Scientist: An exposed isoleucine, flanked by charged and polar side chains, marks the site on this target, a bacterial PKD domain-containing protein. The binder is a 74-residue minibinder.

Target sequence: MPGKVEILAIPRKGMGPMDVQFEAIVTELQGTIRFRWHFGDGEESCDKVPPPHLYQAGQYSVVLEAVDVSGRRYTASIGIDAASPG

Starting design: DSYKVYAERIELPESDKLVYVVLRIDYDKNGNVIDASVSMFKSEKNMRKLLEMLGFRIVRVEEIDGDLRYELVN

Predicted starting complex, target first:
Amino acid sequence: MPGKVEILAIPRKGMGPMDVQFEAIVTELQGTIRFRWHFGDGEESCDKVPPPHLYQAGQYSVVLEAVDVSGRRYTASIGIDAASPG
Amino acid sequence: DSYKVYAERIELPESDKLVYVVLRIDYDKNGNVIDASVSMFKSEKNMRKLLEMLGFRIVRVEEIDGDLRYELVN
């Protein structure tokens, strides 16, 4: 079975400003995995589990990249919606 | 110092799985995050046990794009 990554985000919708915790869900990957998060607001992280990310009101596309020991690349994306008050 | 607790059921469509998640974020007096922890469960029952141990009750469940958000009081 091919390997894959998925993004778990909690919460992914709410009122801005909003703290979001991300987790990488990895299936059928072997060896040490290197991660890179693109949070959609210009910020990045190489942590597997980054600290909670504070989003201002807005809509963001988050991209997770993972590279296995063989150099294969895996990607996943998720939308974050931090609504404006009123 | 303060903290917030979030509880959700999240659907992982690529894996065709549901995961129950409790997030706790601890803040200092200035509102900076000083700690965060995530607990994951395969069952709502085990998530509810953790929430009870933390002193929370679920008062409402909201569906958000296929995920469930559990509103909590303590």

How do they meet?

Colleague: That isoleucine is target I10, and binder Y6, E8, V21 and L23 gather around it. Elsewhere the binder reaches target K4 and E6 on one side, and target R12 and K13 on the other. Every structure and binding effect here is computed, not measured.

Scientist: What does the binder change E14H do?

Colleague: E14 sits in a loop, forming backbone hydrogen bonds with target K4 and E6 and resting against the latter. Histidine is predicted to weaken binding greatly. No reliable binding pose emerges, so the cause is uncertain, though the ring may fit this loop poorly.

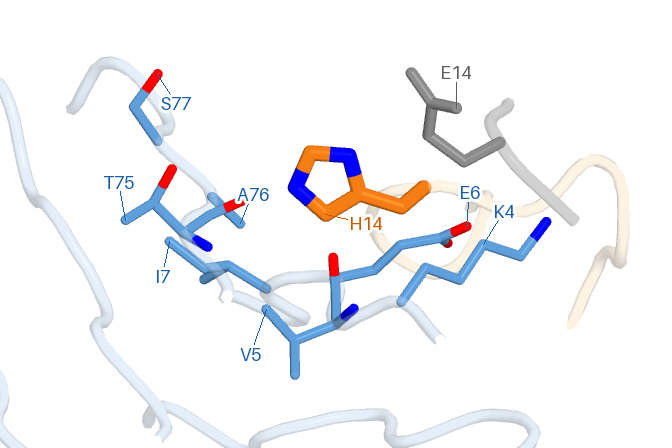
E14H laid onto the earlier pose, with the old side chain gray, the new one orange, and target residues including K4 and E6 blue. Dashes in these pictures mark polar contacts in a single prediction; a bond that most other predictions lack is treated as absent in the text.

Scientist: And E14H + V38S?

Colleague: This candidate also replaces V38, which lies against target Q21 from the binder's third strand. It comes out far behind the starting design in the prediction, again without a dependable pose. Histidine alone does that too, so serine's own effect is unknown.

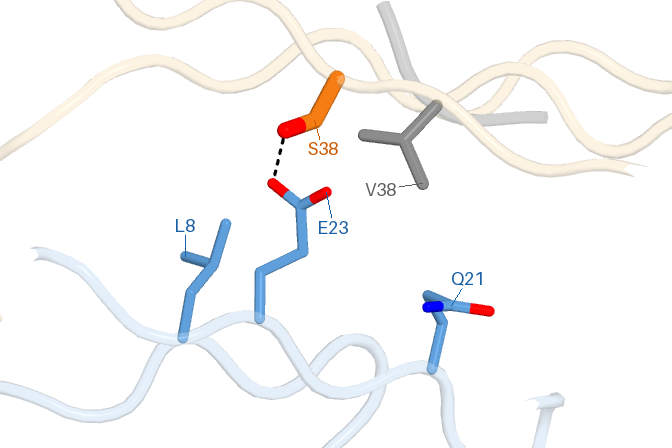
V38S with target L8, Q21 and E23.

Scientist: What about M40K?

Colleague: M40, also on the third strand, touches target L8 and E23. Lysine is predicted to strengthen binding greatly, making this the best design so far. K40 forms a salt bridge with target E23. Pairing that carboxylate with a positive charge probably outweighs losing methionine's nonpolar contact, and the change is carried forward.

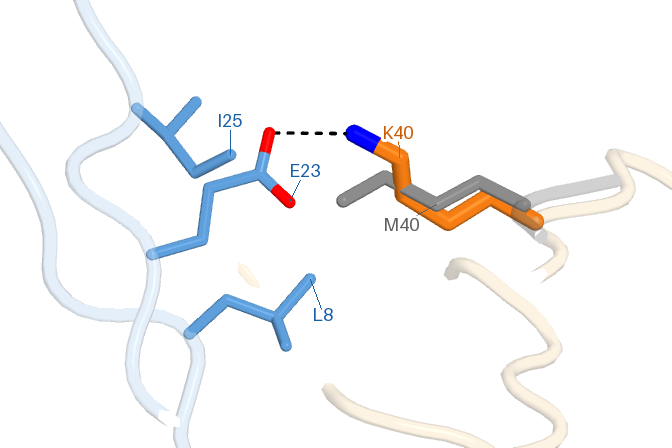
M40K with target L8, E23 and I25.

Scientist: On that background, how does Y6W fare?

Colleague: Y6, on the first strand, covers target I10 and P11. The swap is predicted to be harmless but brings no gain, so tyrosine stays. Tryptophan covers the same residues, suggesting that either aromatic ring suits this nonpolar patch.

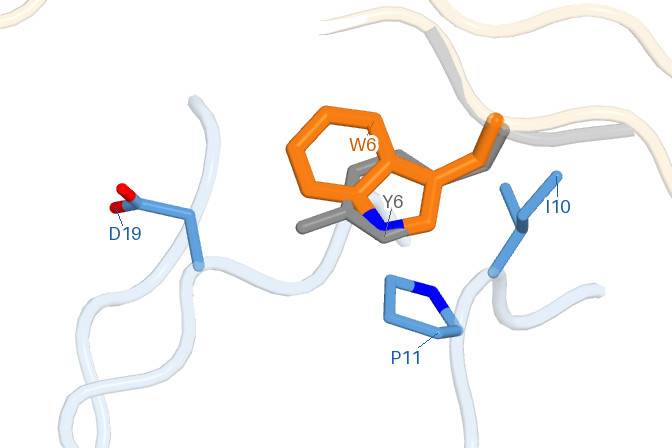
Y6W with target I10, P11 and D19.

Scientist: What happens with L23Y?

Colleague: L23, on the second strand, nestles against target I10 and Q21. Tyrosine is expected to hurt badly, and the binder has no convincing placement. A longer, rigid ring may be too much for the space that leucine fills.

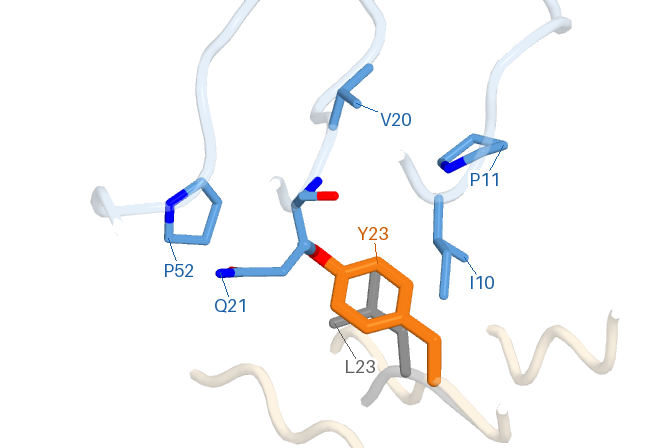
L23Y with target I10, Q21 and P52.

Scientist: How about P13E + E14T in the loop?

Colleague: P13 only grazes target E6, while E14 makes the backbone bonds to target K4 and E6. The candidate underperforms by a wide margin in silico. E13 brushes target S77 and I78, and T14 touches and hydrogen-bonds to target E6, but the backbone bonds go. Binder S15 also loses its bonds to target E6, and binder L12 leaves target I25. The loop seems to slip, though neither change can be singled out.

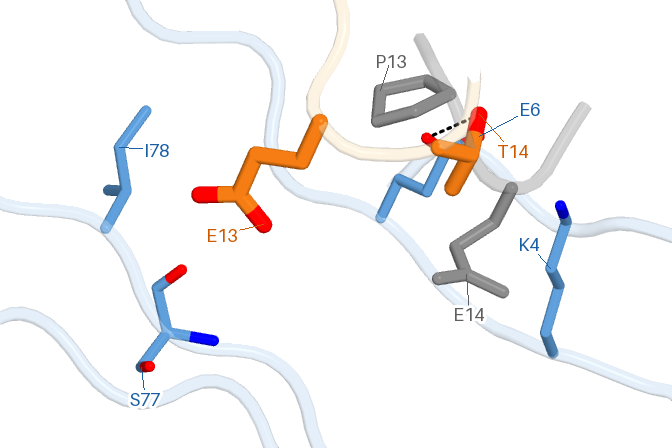
P13E + E14T with target K4, E6, S77 and I78.

Scientist: And P13H + R69Y?

Colleague: Alongside that proline, this replaces R69, a fifth-strand residue hydrogen-bonded to the backbone of target K13. Together they are predicted to be very harmful. H13 bonds to target K4 and E6, and Y69 leans on target R12, but binder E14 loses its backbone bonds and binder L12 loses target I25. The new contacts apparently cannot repay those displaced.

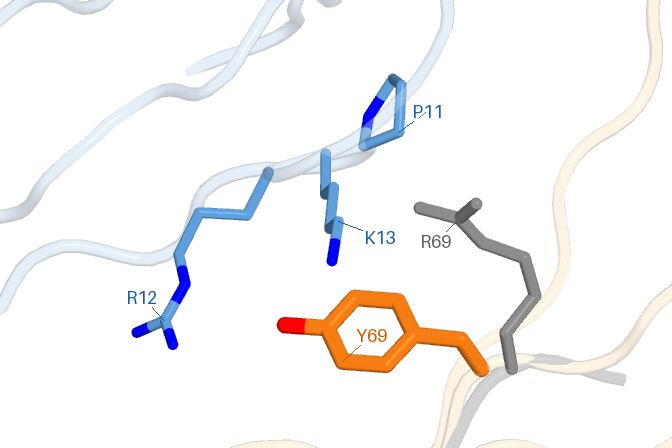
R69Y with target P11, R12 and K13.

Scientist: What comes of V19L + A36S?

Colleague: V19, on the second strand, hardly reaches target L8, and A36, on the third, rests on target P52. The pair comes out ahead in the prediction and joins M40K in the best design so far. S36 keeps the proline contact and adds a hydrogen bond to target Q21, while L19 makes no lasting contact. A small hydroxyl meeting an amide is a plausible explanation, but neither change appears alone.

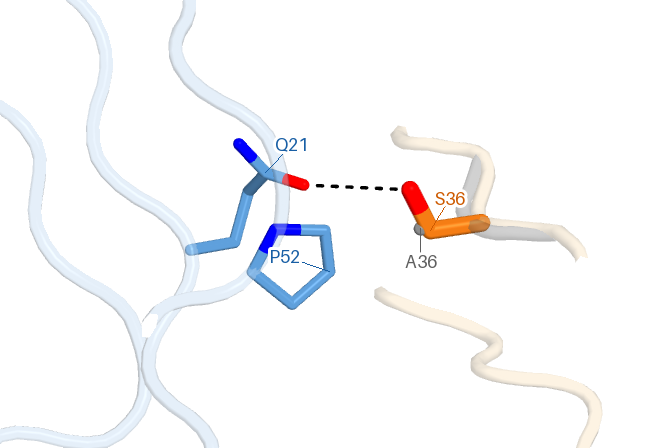
A36S with target Q21 and P52.

Scientist: From there, what does E14Q + K40Y do?

Colleague: E14 holds target K4 and E6 through backbone bonds, and K40 pairs with target E23. This combination is expected to hurt. Q14 keeps only its contacts with target E6, and binder L12 loses target I25. Y40 touches target L8 and hydrogen-bonds to target E23, with no salt bridge. Either the looser loop or the missing charge pair could be responsible.

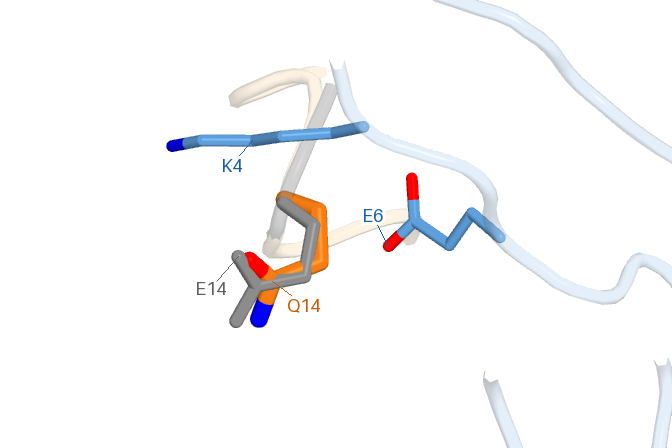
E14Q with target K4 and E6.

Scientist: What about K40D + I64Y?

Colleague: K40 supplies that salt bridge, and I64, on the fourth strand, lies along target K13. The changes are predicted to weaken binding severely, leaving no trustworthy pose. Aspartate would plausibly repel target E23, although the bulkier tyrosine may contribute.

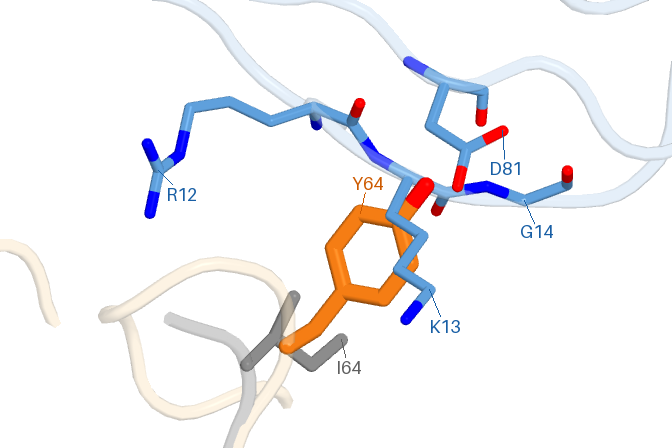
I64Y laid onto the earlier pose, with target R12, K13, G14 and D81.

Scientist: How does Y27S do?

Colleague: Y27 reaches from the second strand to hydrogen-bond with target D19. Serine comes out far behind in the prediction, and the complex has no well-defined arrangement. It still has a hydroxyl, but is probably too short to span the gap.

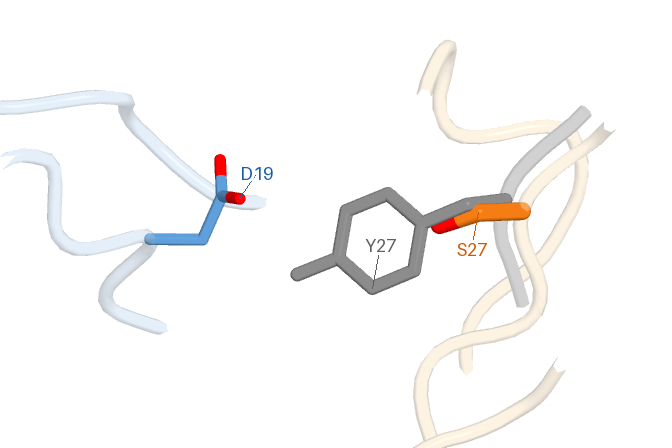
Y27S laid onto the earlier pose, with target D19.

Scientist: And Y27W at the same position?

Colleague: It replaces the same partner of target D19, and is also predicted to be very harmful. W27 only skims that aspartate. Binder E8 gains target P11, but binder Y6 loses target I10 and P11, and binder L12 loses target E6. Taken with serine, this suggests that the position needs a hydroxyl held at tyrosine's reach.

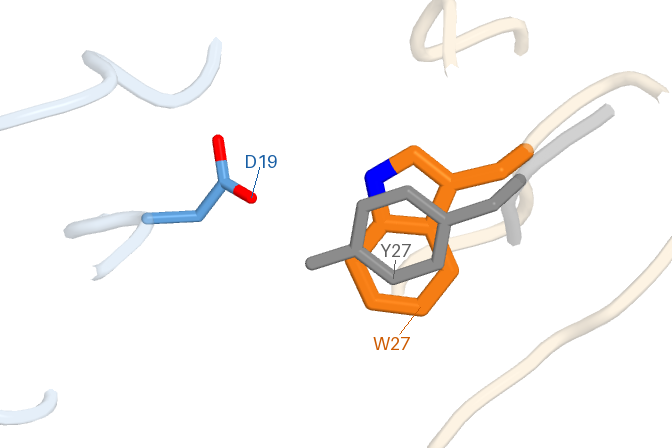
Y27W with target D19.

Scientist: What happens with E8S + L12I?

Colleague: Both are on the first strand, E8 against target I10 and L12 against target E6 and I25. The candidate underperforms heavily in silico and finds no reliable pose. Serine's shortness or isoleucine's branching near the backbone might spoil the fit, but their effects cannot be separated.

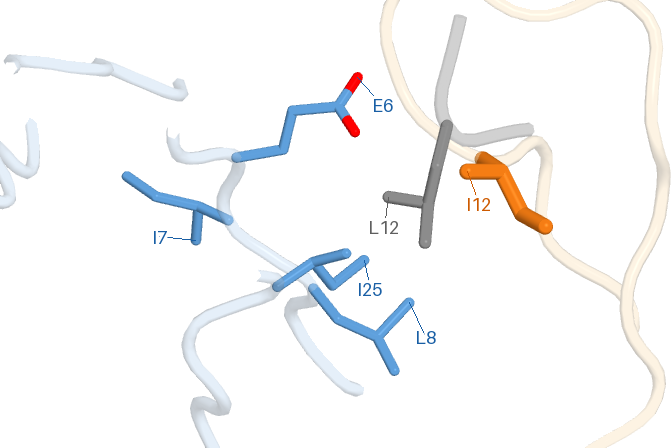
L12I with target E6, I7, L8 and I25.

Scientist: How about E8Q + L23I?

Colleague: Both original residues touch target I10, and L23 also meets target Q21. The pair is expected to hurt a great deal. Yet the new residues keep those contacts, binder V21 gains target L8, and binder D65 gains a salt bridge to target K13. Binder L12 does lose target I25, but the contacts do not clearly explain so large a drop.

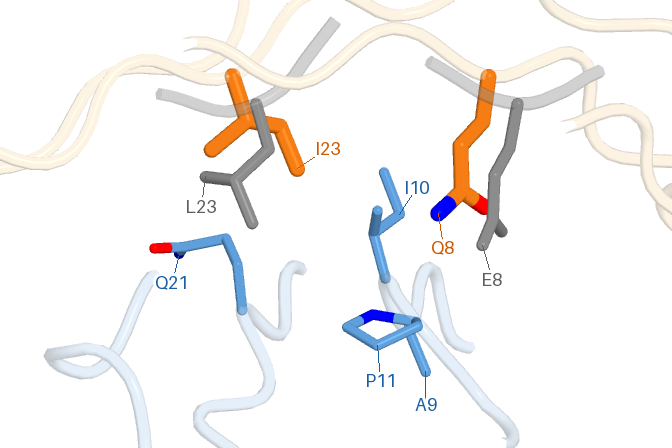
E8Q + L23I with target I10, P11 and Q21.

Scientist: And E8F + I10Y?

Colleague: Binder E8 touches target I10, while the binder's own I10, on the same strand, touches target L8. In the prediction, this candidate comes out far behind. F8 covers target I10 and P11, and Y10 spreads over target L8, I10 and R12, bonding to the backbone of target A9. Binder E14 gains a salt bridge to target K4 but sits near the like-charged target E6. Binder Y6 loses its patch and binder L12 loses target E6, so the rings may be crowding out their neighbours.

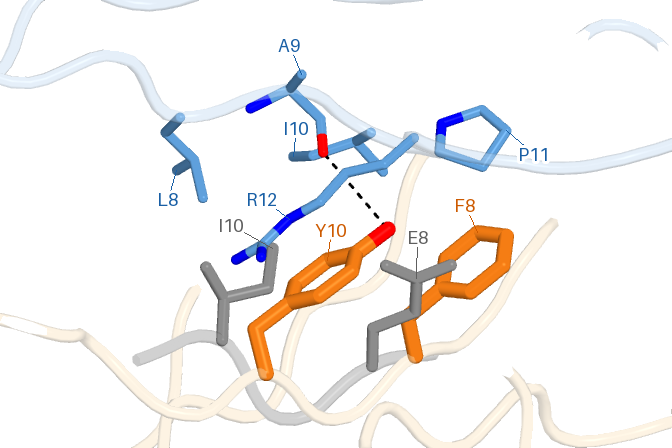
E8F + I10Y with target L8, A9, I10, P11 and R12.

Scientist: What does L12K + R69W do?

Colleague: L12 rests on target E6 and I25, and R69 bonds to the backbone of target K13. Replacing both is predicted to weaken binding sharply. The binder shifts, K12 has no stable partner, W69 lies on target P11, and binder E14 loses target K4 and E6. The original residues may help keep the binder aligned.

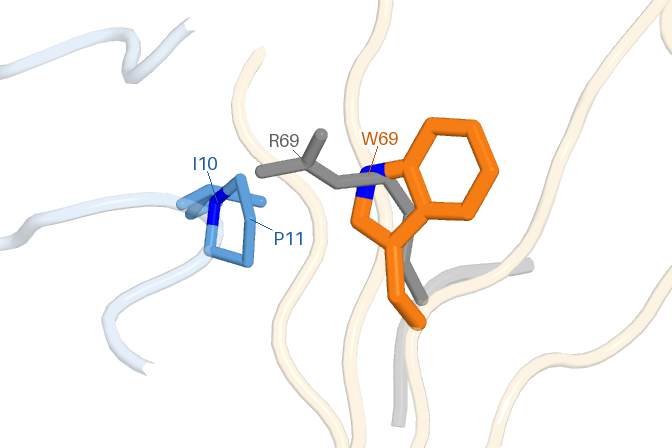
R69W with target I10 and P11, the old binder laid onto the new pose.

Scientist: What about L12G + P13G?

Colleague: This removes the leucine on target E6 and I25 and the proline that grazes target E6. It is predicted to be highly harmful. G12 makes no persistent contact, and G13 still only brushes target E6. Binder D65 gains a salt bridge to target K13, but binder E14 loses its backbone bonds and binder Y6 loses target I10. Adjacent glycines probably both strip away packing and slacken the loop.

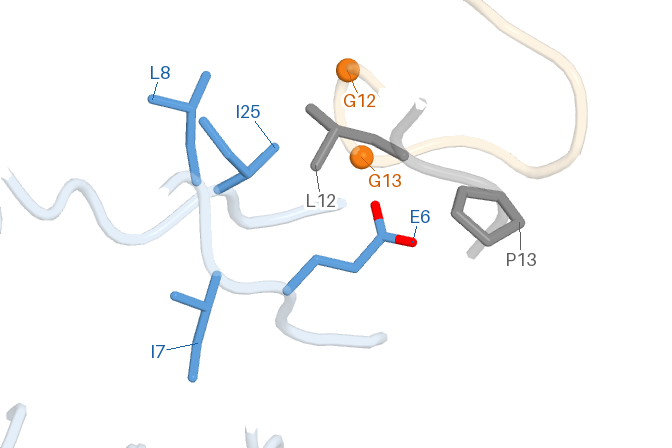
L12G + P13G with target E6, L8 and I25.

Scientist: And E14N?

Colleague: E14 again starts with backbone bonds to target K4 and E6, lying against the latter. Asparagine underperforms the best design so far in silico. It keeps all those contacts, so they do not explain the result. Glutamate's length or its negative charge near target K4 may matter.

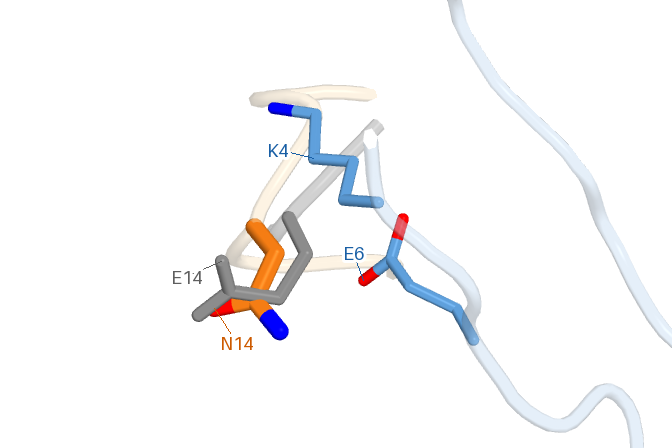
E14N with target K4 and E6.

Scientist: Which design is best overall?

Colleague: The one carrying V19L + A36S + M40K. It far outperforms the start in silico, with a confidently modelled interface.

Final design: DSYKVYAERIELPESDKLLYVVLRIDYDKNGNVIDSSVSKFKSEKNMRKLLEMLGFRIVRVEEIDGDLRYELVN

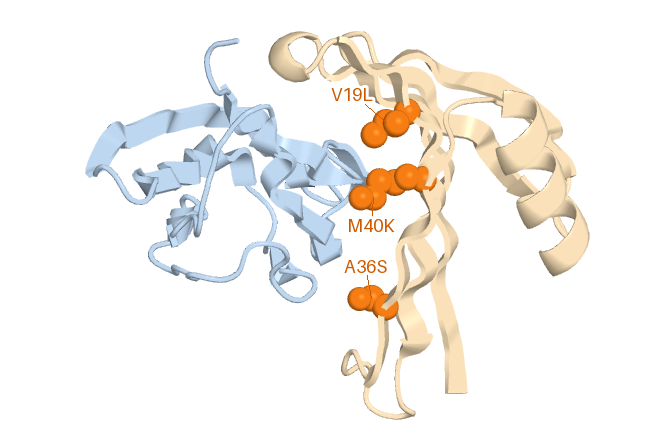
The final complex, with the target pale blue, the binder pale orange, and side chains that differ from the start as orange spheres.

Scientist: So what does this target want from a binder?

Colleague: The predictions favor close packing at the centre with matched polar partners around it. Target I10 and P11 take an aromatic ring at binder position 6, either tyrosine or tryptophan. Binder I10, L12, V21 and L23 supply aliphatic side chains across target L8, I10 and I25.

Around that centre, the clearest gain is lysine at binder position 40, opposite target E23. The predictions also favor tyrosine at 27 for target D19, and glutamate at 14 in the loop that meets target K4 and E6. Serine at 36 appears to suit target Q21, though its evidence is shared with V19L. Binder I64, D65, D67 and R69 hold target R12 and K13, but none is changed in isolation.

The predictions argue against tyrosine at binder position 23, paired aromatics at 8 and 10, and reworking positions 12 to 14. They favor adding a polar partner while leaving the rest of the fit intact, since several candidates gain contacts, displace others and still come out far behind.